Designing a minibinder for a Saccharopolyspora cupin protein

An arginine on a loop of the target meets acidic, aliphatic and backbone groups of the starting binder. The target is a cupin domain-containing protein from Saccharopolyspora, and the binder is a helical miniprotein of 71 residues. All structures and shifts in binding described here come from computation, not experiment.

Target sequence: MAKKKGNVPIGAVRVRGGPMAMGPQRQRLRPMVTADSAGAQAISSGDVQMDPGHYSAAHVHETSEVIVRVLDGFAATVTWADDGAVTVTPHQAGDDVYIAPGVPHAAINLSRRHWVLAWEVRTDPAFNDDVHSRPELDRQMPELAQQAQDDHLDRVRAAQARGELPWR

Starting binder: MEDLSKLFKDISPEKADKLFEEFAKDPKKSKKDPKIREFLKFAVKDPDISWGYFQRNPEHYEAYQEFVKEQ

A model of the two together, with the target as the first chain:
Amino acid sequence: MAKKKGNVPIGAVRVRGGPMAMGPQRQRLRPMVTADSAGAQAISSGDVQMDPGHYSAAHVHETSEVIVRVLDGFAATVTWADDGAVTVTPHQAGDDVYIAPGVPHAAINLSRRHWVLAWEVRTDPAFNDDVHSRPELDRQMPELAQQAQDDHLDRVRAAQARGELPWR
Amino acid sequence: MEDLSKLFKDISPEKADKLFEEFAKDPKKSKKDPKIREFLKFAVKDPDISWGYFQRNPEHYEAYQEFVKEQ
Repeated sequence: MAKKKGNVPIGAVRVRGGPMAMGPQRQRLRPMVTADSAGAQAISSGDVQMDPGHYSAAHVHETSEVIVRVLDGFAATVTWADDGAVTVTPHQAGDDVYIAPGVPHAAINLSRRHWVLAWEVRTDPAFNDDVHSRPELDRQMPELAQQAQDDHLDRVRAAQARGELPWR
Repeated sequence: MEDLSKLFKDISPEKADKLFEEFAKDPKKSKKDPKIREFLKFAVKDPDISWGYFQRNPEHYEAYQEFVKEQ
């Protein structure tokens, strides 16, 4: 994908991506629309895939906003408040989640059996330039992921017992 | 009877989806197929296997729930 020096593209730019690769937050990522691929100036987009049972490293975007759209599966976004309080927000296919700049977070695939596929928009045109590790928070992730995954399985079992699909 | 829990324990989501697809084509016929029937029995015990398919294909969930009630 060519981009002109110092210029935005003149027309629509179609981006077709290749295979997923491991990104800096331990998620498989495929940057799609970026400054390099499309001449994007303010935003970028990319695909995210998480294998069954996987969870990401804890990280923060210092200046970038993020929207996550789950396309397939059940995910949770873990966020940490300034005082250390933890919130686990489940979201599924069709849900959007917004993450503000400066909010430490991590992703969990809630299913030990099924993938998560998601799409992200970031206000980082390079997609991965504003990703900063929070390794102290990583130490909490095994227990947080296990609890979230156990809670998910409880919800699935309860829904099946009622003759219902979980969350839908 | 073979220990089918070991056969299905590591089943991939793609292969599980294919078995659910076969079930959905003809649920009455599929319940007579020993492999599909044993897979469905396994899935009832581990419902994390099934929700992905039925979220994408909710129109087939009622037939599956009839099987669940029989177990």

That arginine is Arg113, in the target loop running from Ser111 to Trp115. The site also includes a strand around Phe74, a helix from His152 to Gln160, and a loop from Gly163 to Trp167. Every change is made in the binder, and each variant is built on and compared with the current lead, initially the starting design.

1. Q: Binder Tyr61 lies against target Glu164 and Leu165 and hydrogen-bonds to the Glu164 backbone. What does Tyr61→Phe do? A: It gives a predicted gain and becomes the current lead. Phe61 gives up the hydrogen bond, keeps both neighbours and adds target Gly163, suggesting that the ring's fit matters more than the hydroxyl.

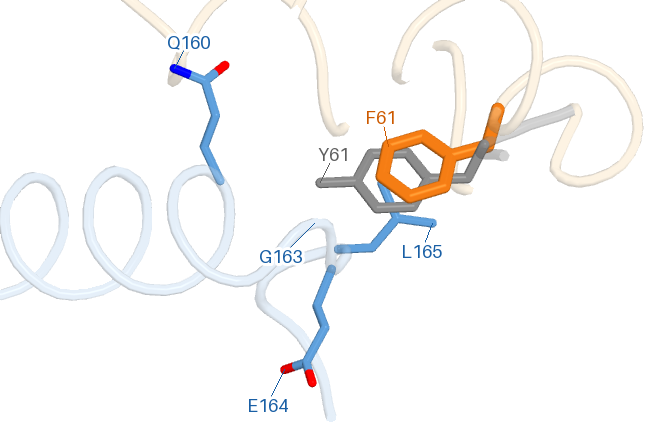
Tyr61→Phe beside target Gly163, Glu164 and Leu165, with the old side chain gray, the new one orange and target residues blue. Only one of the repeated predictions is pictured each time, with dashes for its possible hydrogen bonds; the discussion ignores those that don't recur across predictions.

2. Q: Binder Phe42, Asp48 and Ile49 rest on target Arg113, Asp48 hydrogen-bonds to target Ser111, His152 and the Arg112 backbone, and Lys45 grazes target Arg157. How does Phe42→Ile + Lys45→Pro + Asp48→Thr + Ile49→Val fare? A: Computed binding goes down sharply. The complex cannot be modelled reliably, so the new contacts are unknown. Losing the Asp48 carboxylate and putting proline in a helix are both plausible causes.

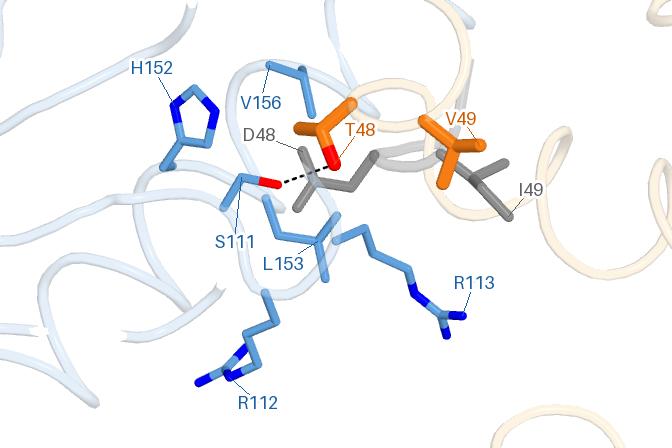
Asp48→Thr and Ile49→Val with target Ser111, Arg112, Arg113 and His152.

3. Q: What about Phe61→Leu, where the binder's ring covers target Gly163, Glu164 and Leu165? A: This variant is a poorer predicted binder. Leu61 reaches only Leu165, so a flat ring probably spans this loop better than a branched chain.

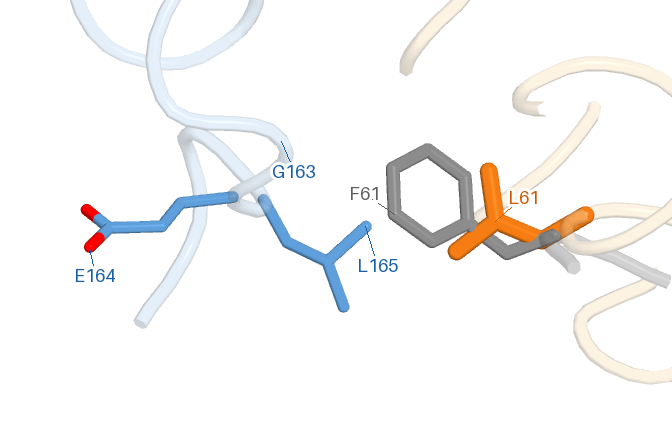
Phe61→Leu with target Gly163, Glu164 and Leu165.

4. Q: Binder Tyr64 only brushes target Gln160. What follows from Tyr64→Glu? A: The predicted loss is large. Glu64 touches Gln160 just as lightly, but binder Trp51 loses target Gly73 and His114, and binder Phe54 loses target Leu165. The tyrosine may support the binder's own helix packing, a job poorly suited to a charged side chain.

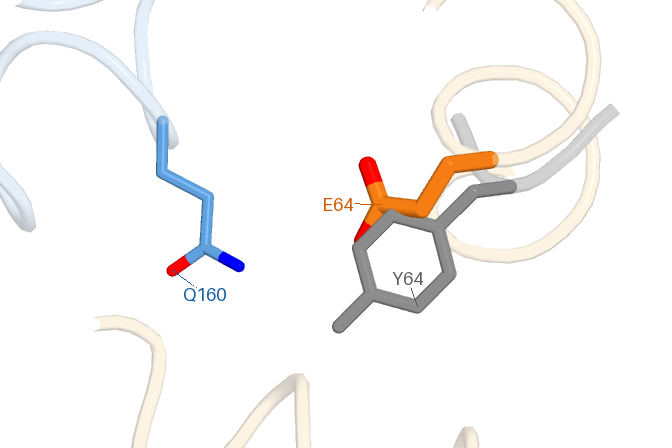
Tyr64→Glu with target Gln160.

5. Q: Binder Val44 makes a backbone hydrogen bond to target Gln160, Asp46 forms a salt bridge with target Arg113, and Phe61 and Gln65 lie on the target's Gly163 loop. What does Val44→Ile + Asp46→Asn + Phe61→Tyr + Gln65→Tyr do? A: It scores far below the current lead. Ile44 and Tyr65 keep the old contacts, Tyr61 returns to its starting ones, and Asn46 hydrogen-bonds to Arg113. The lost charge pair and the reversal of the first change may both contribute.

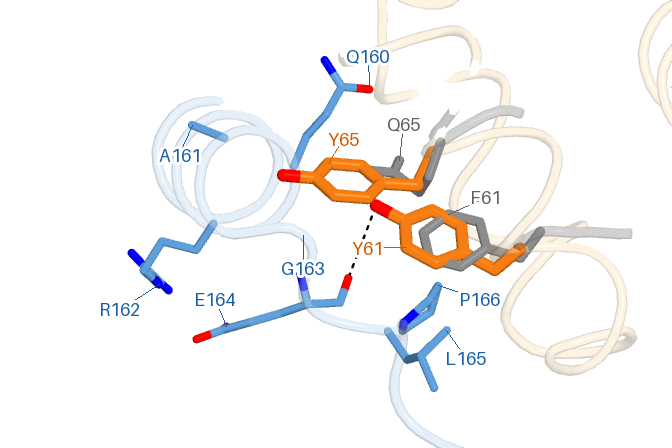
Phe61→Tyr and Gln65→Tyr along target Gln160 to Pro166.

6. Q: Binder Arg56 forms a salt bridge with target Asp72, hydrogen-bonds to His114 and lies against Trp115. Binder Ile49 rests on target Arg113, which Phe8 grazes, while Ala43 grazes target Gln160. What comes of Phe8→Ile + Ala43→Ile + Ile49→Val + Arg56→Gln? A: It is predicted to weaken binding greatly. Ile8 has no lasting contact, while Ile43 and Val49 keep theirs. Gln56 bonds to the target Leu71 backbone and touches Asp72, but cannot pair with its charge, a likely part of the cost.

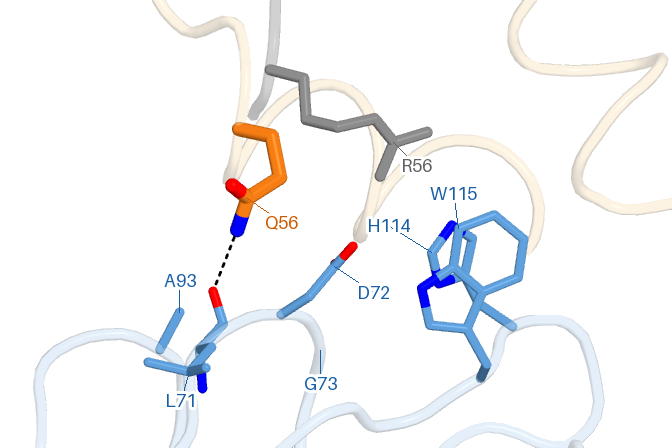
Arg56→Gln with target Leu71, Asp72, His114 and Trp115.

7. Q: Binder Phe54, Gln55 and Gln65 meet target Leu165, Trp167 and Gly163 respectively, and Ile11 skims target Arg113. How does Ile11→Met + Phe54→Tyr + Gln55→His + Gln65→Pro compare? A: It is a far poorer predicted binder, with no dependable placement on the target. Proline may disrupt the last helix, though its effect cannot be separated from the others.

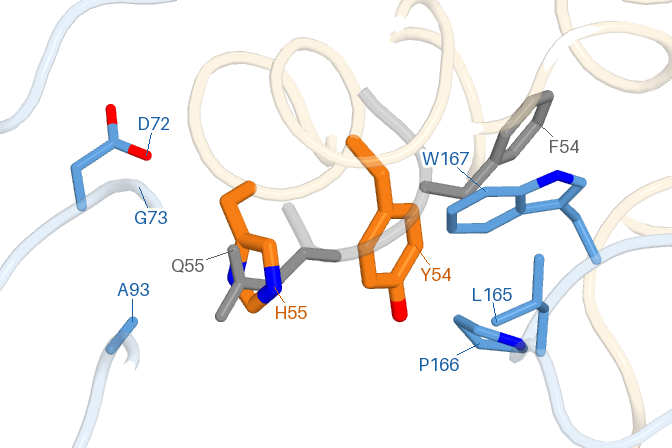
Gln55→His and Phe54→Tyr with target Gly73, Leu165 and Trp167.

8. Q: Target Arg113 pairs with binder Asp46, lies against Phe42 and grazes Ile11, while target Trp167 meets binder Gln55. What happens with Ile11→Leu + Phe42→Glu + Asp46→Glu + Gln55→Gly? A: Computed binding falls steeply, and the model is too uncertain to show contacts. Crowded carboxylates near Arg113 might repel each other, and glycine could loosen its helix.

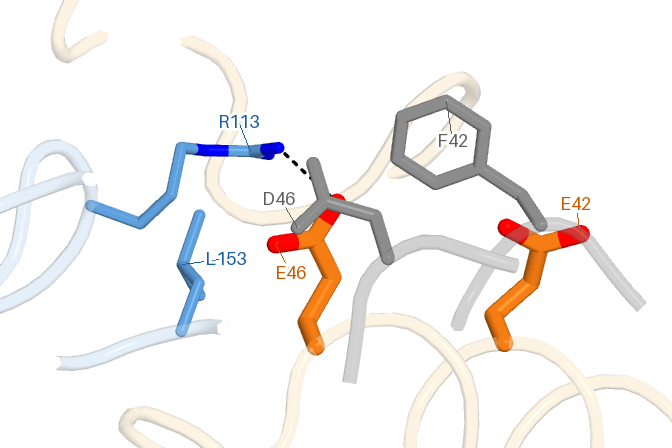
Asp46→Glu and Phe42→Glu with target Arg113 and Leu153.

9. Q: Binder Phe54 leans on target Leu165. What is the effect of Phe54→Ala? A: There is a predicted loss. Ala54 touches target Pro166 instead, and binder Trp51 trades target Gly73 and His114 for Ala159 and Leu165. The larger side chain may help to position its neighbours.

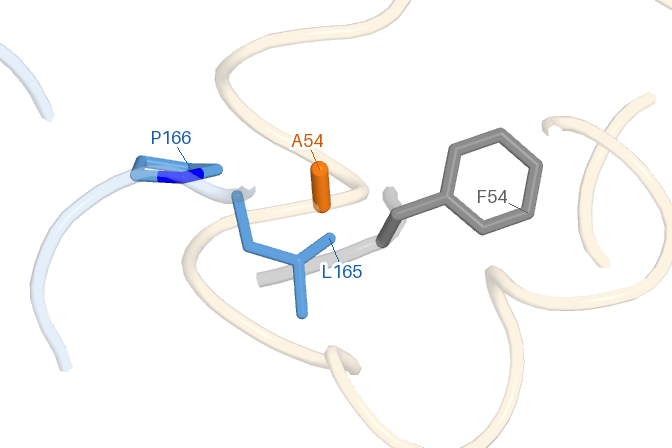
Phe54→Ala with target Leu165 and Pro166.

10. Q: Binder Asp17 just reaches target Trp115. How does Asp17→Glu fare? A: It scores below the current lead. The longer Glu17 settles against Trp115, as does binder Glu14, while binder Phe54 leaves target Leu165. These contacts do not readily explain the loss.

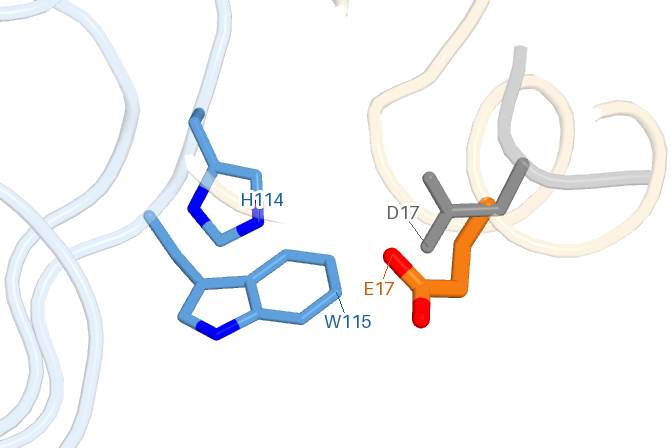
Asp17→Glu with target His114 and Trp115.

11. Q: Binder Pro47 sits on target Val156, Arg157 and Gln160, and Asp48 bonds to target Ser111, Arg112 and His152. Binder Gly52 grazes target His114, and Phe61 covers the target's Gly163 loop. What does Pro47→Lys + Asp48→Glu + Gly52→Ala + Phe61→Thr do? A: It brings a large predicted loss, and no trustworthy complex emerges. Several closely fitted side chains change shape together, so any of them could be responsible.

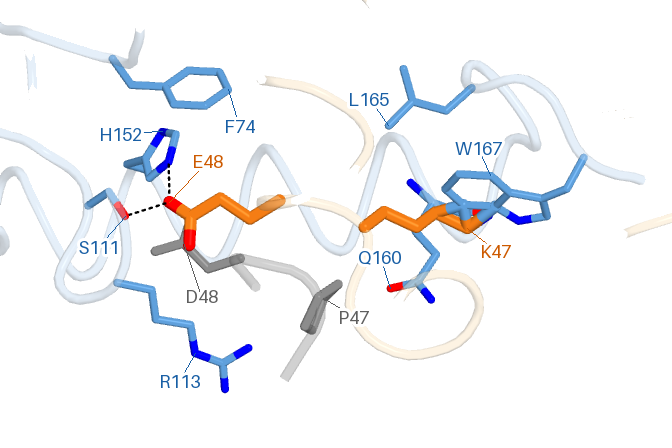
Asp48→Glu and Pro47→Lys with target Ser111, Arg113, His152 and Gln160.

12. Q: Binder Lys9 has a backbone hydrogen bond to target Arg113, which Phe42 presses on and Ile11 skims, and Lys45 grazes target Arg157. What about Lys9→Glu + Ile11→Val + Phe42→His + Lys45→Met? A: Computed binding goes down. His42 has no stable target contact, while the other positions keep theirs. The missing phenyl ring against Arg113 is one possible cause.

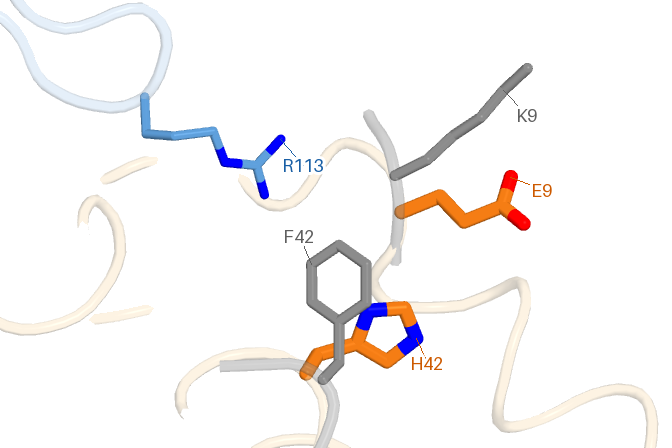
Lys9→Glu and Phe42→His with target Arg113.

13. Q: Binder Trp51 lies among target Gly73, Phe74, His114, Val156 and Pro166. Binder Ile49 meets target Arg113, Gln65 meets target Gly163, and Lys35 has no regular partner on the target. What comes of Lys35→Leu + Ile49→Leu + Trp51→Phe + Gln65→Met? A: The variant is a better predicted binder and becomes the current lead. Phe51 keeps target Phe74, Val156 and Pro166 and adds Ala159 and Gln160. Met65 spans target Gln160 and Gly163, Leu49 stays on Arg113, and Leu35 remains clear of the target. Binder Gln55 also gains a hydrogen bond to the target Gly73 backbone, while binder Phe42 and Phe54 lose their contacts. The smaller ring may fit this largely nonpolar patch better, but no change is tested alone.

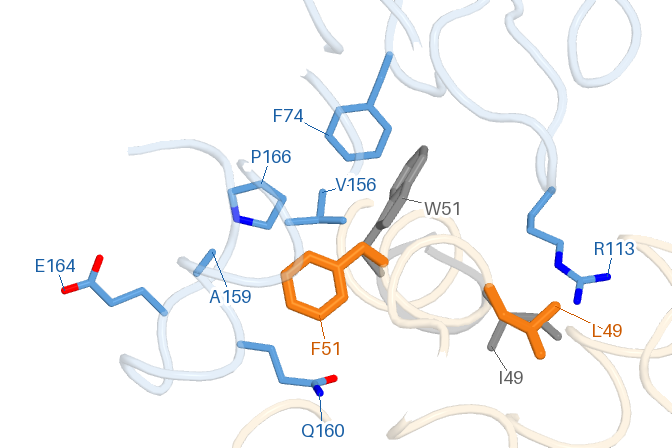
Trp51→Phe and Ile49→Leu with target Phe74, Arg113, Val156, Ala159 and Pro166.

14. Q: Binder Lys9 and Asp46 bond to target Arg113, Pro47 rests on the target helix, and Phe51 lies between that helix and target Phe74 and Pro166. How does Lys9→His + Asp46→Glu + Pro47→Leu + Phe51→Tyr compare? A: It is predicted to weaken binding substantially. His9, Glu46 and Leu47 retain the old contacts, but Tyr51 keeps only target Gln160 and Pro166, and binder Val44 loses its backbone bond. The hydroxyl may suit the nonpolar patch poorly, or removing proline may shift the backbone.

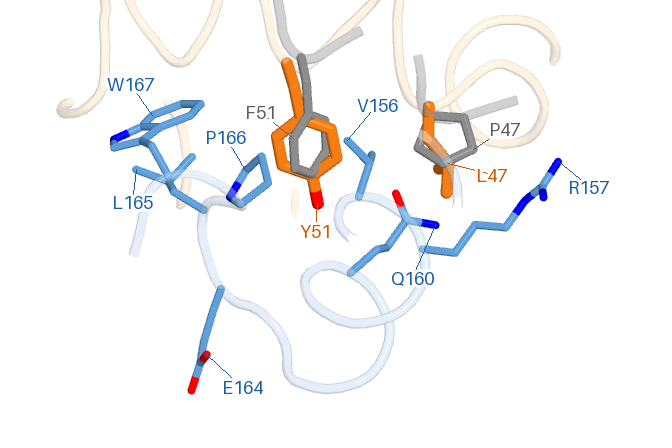
Phe51→Tyr and Pro47→Leu with target Val156, Arg157, Gln160 and Pro166.

15. Q: Binder His60 makes no lasting contact with the target. What does His60→Asp do? A: Computed binding is about the same, and the change is not kept. Asp60 also stays off the target, which probably explains the indifference.

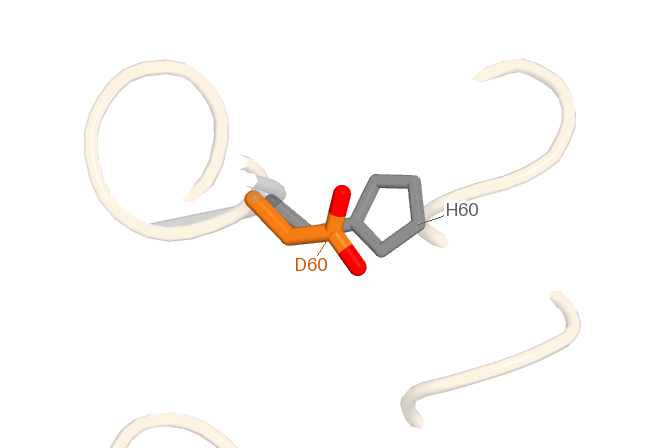
His60→Asp, with no target residue near enough to draw.

16. Q: Binder Asp46 forms a salt bridge with target Arg113. What follows from Asp46→Leu? A: The variant scores far below the current lead. Leu46 touches Arg113 without pairing with its charge, and binder Phe51 loses target Phe74. This lone change suggests that nonpolar contact cannot replace the salt bridge.

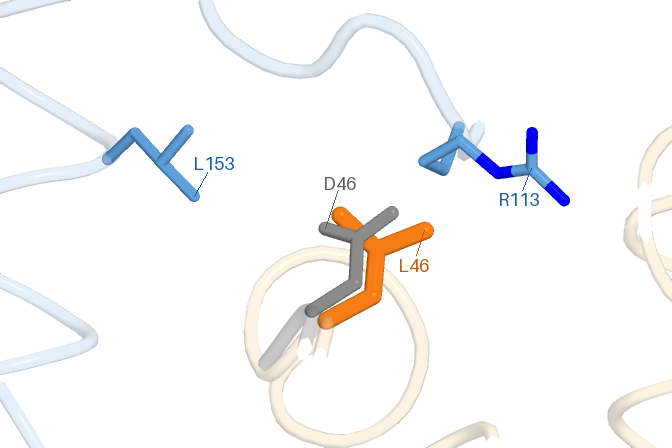
Asp46→Leu with target Arg113 and Leu153.

17. Q: What about Ser5→Glu, at a binder position with no consistent target partner? A: It scores roughly level with the current lead, which stays. Glu5 finds no partner either, and a new contact between binder Asp48 and target Leu153 brings no evident benefit.

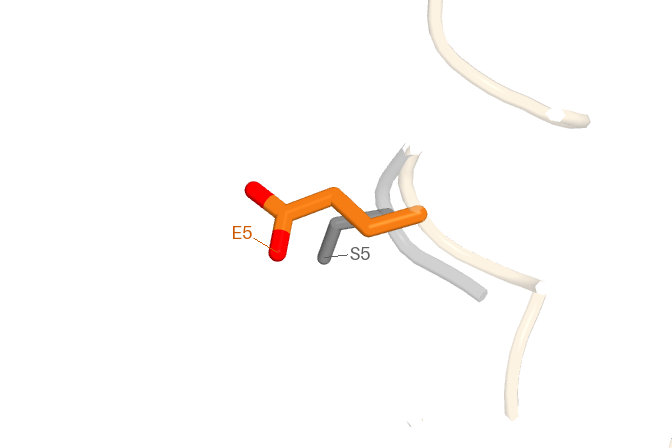
Ser5→Glu, with no target residue within drawing range.

18. Q: Binder Lys15 does not steadily engage the target. How does Lys15→Glu fare? A: Predicted binding is essentially unchanged, and Lys15 is retained. Glu15 also lies clear of the target, so the reversed charge probably goes largely unfelt.

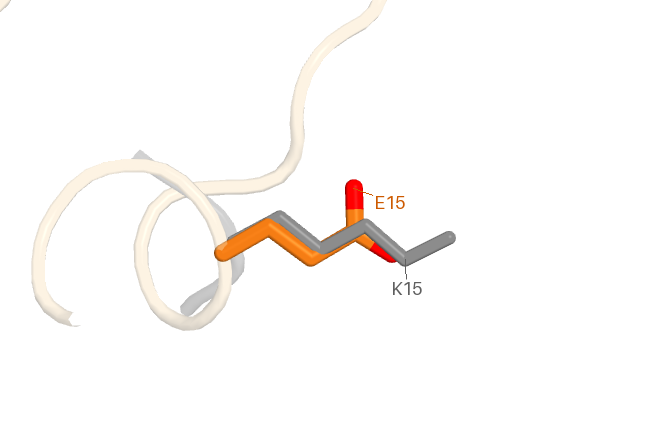
Lys15→Glu, with no target residue close enough to show.

The best design overall is variant 13, a far better predicted binder than the start, with a confidently modelled interface. It carries Lys35→Leu + Ile49→Leu + Trp51→Phe + Tyr61→Phe + Gln65→Met.

Final binder: MEDLSKLFKDISPEKADKLFEEFAKDPKKSKKDPLIREFLKFAVKDPDLSFGYFQRNPEHFEAYMEFVKEQ

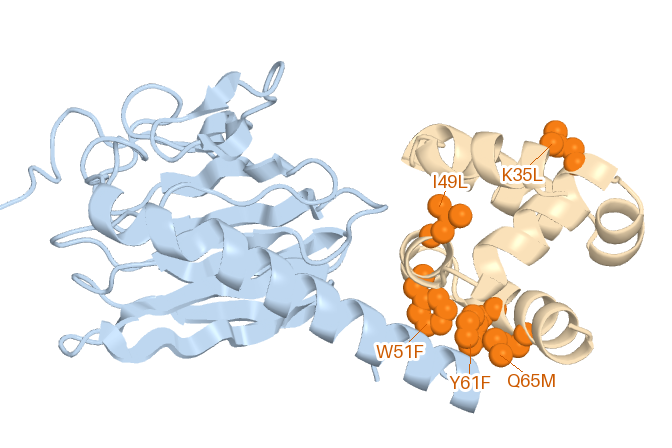
The whole final complex, with the target pale blue, the binder pale orange and side chains that differ from the start as orange spheres.

For this target, the predictions favor matched polar groups around a nonpolar centre. On the polar side, binder Asp46 pairs with target Arg113 and Leu49 rests against it. Binder Asp48 bonds to target Ser111, Arg112 and His152, Gln55 to target Gly73 and Gln92, and Arg56 to target Asp72 and His114. Of these, only Asp46 is tested alone.

On the nonpolar side, they favor phenylalanine over tyrosine or leucine at binder position 61. The best combination also has Pro47 on the target helix, Phe51 among target Phe74, Val156 and Pro166, and Met65 beside target Gly163. Binder Phe54 and Tyr64 appear worth keeping despite little direct contact.

The predictions argue against neutralising position 46, cutting position 54 to alanine or putting glutamate at 64. Less certainly, because the changes come in groups, they disfavor a hydroxyl on the ring at 51, replacements for Asp48 or Arg56, and new prolines within helices.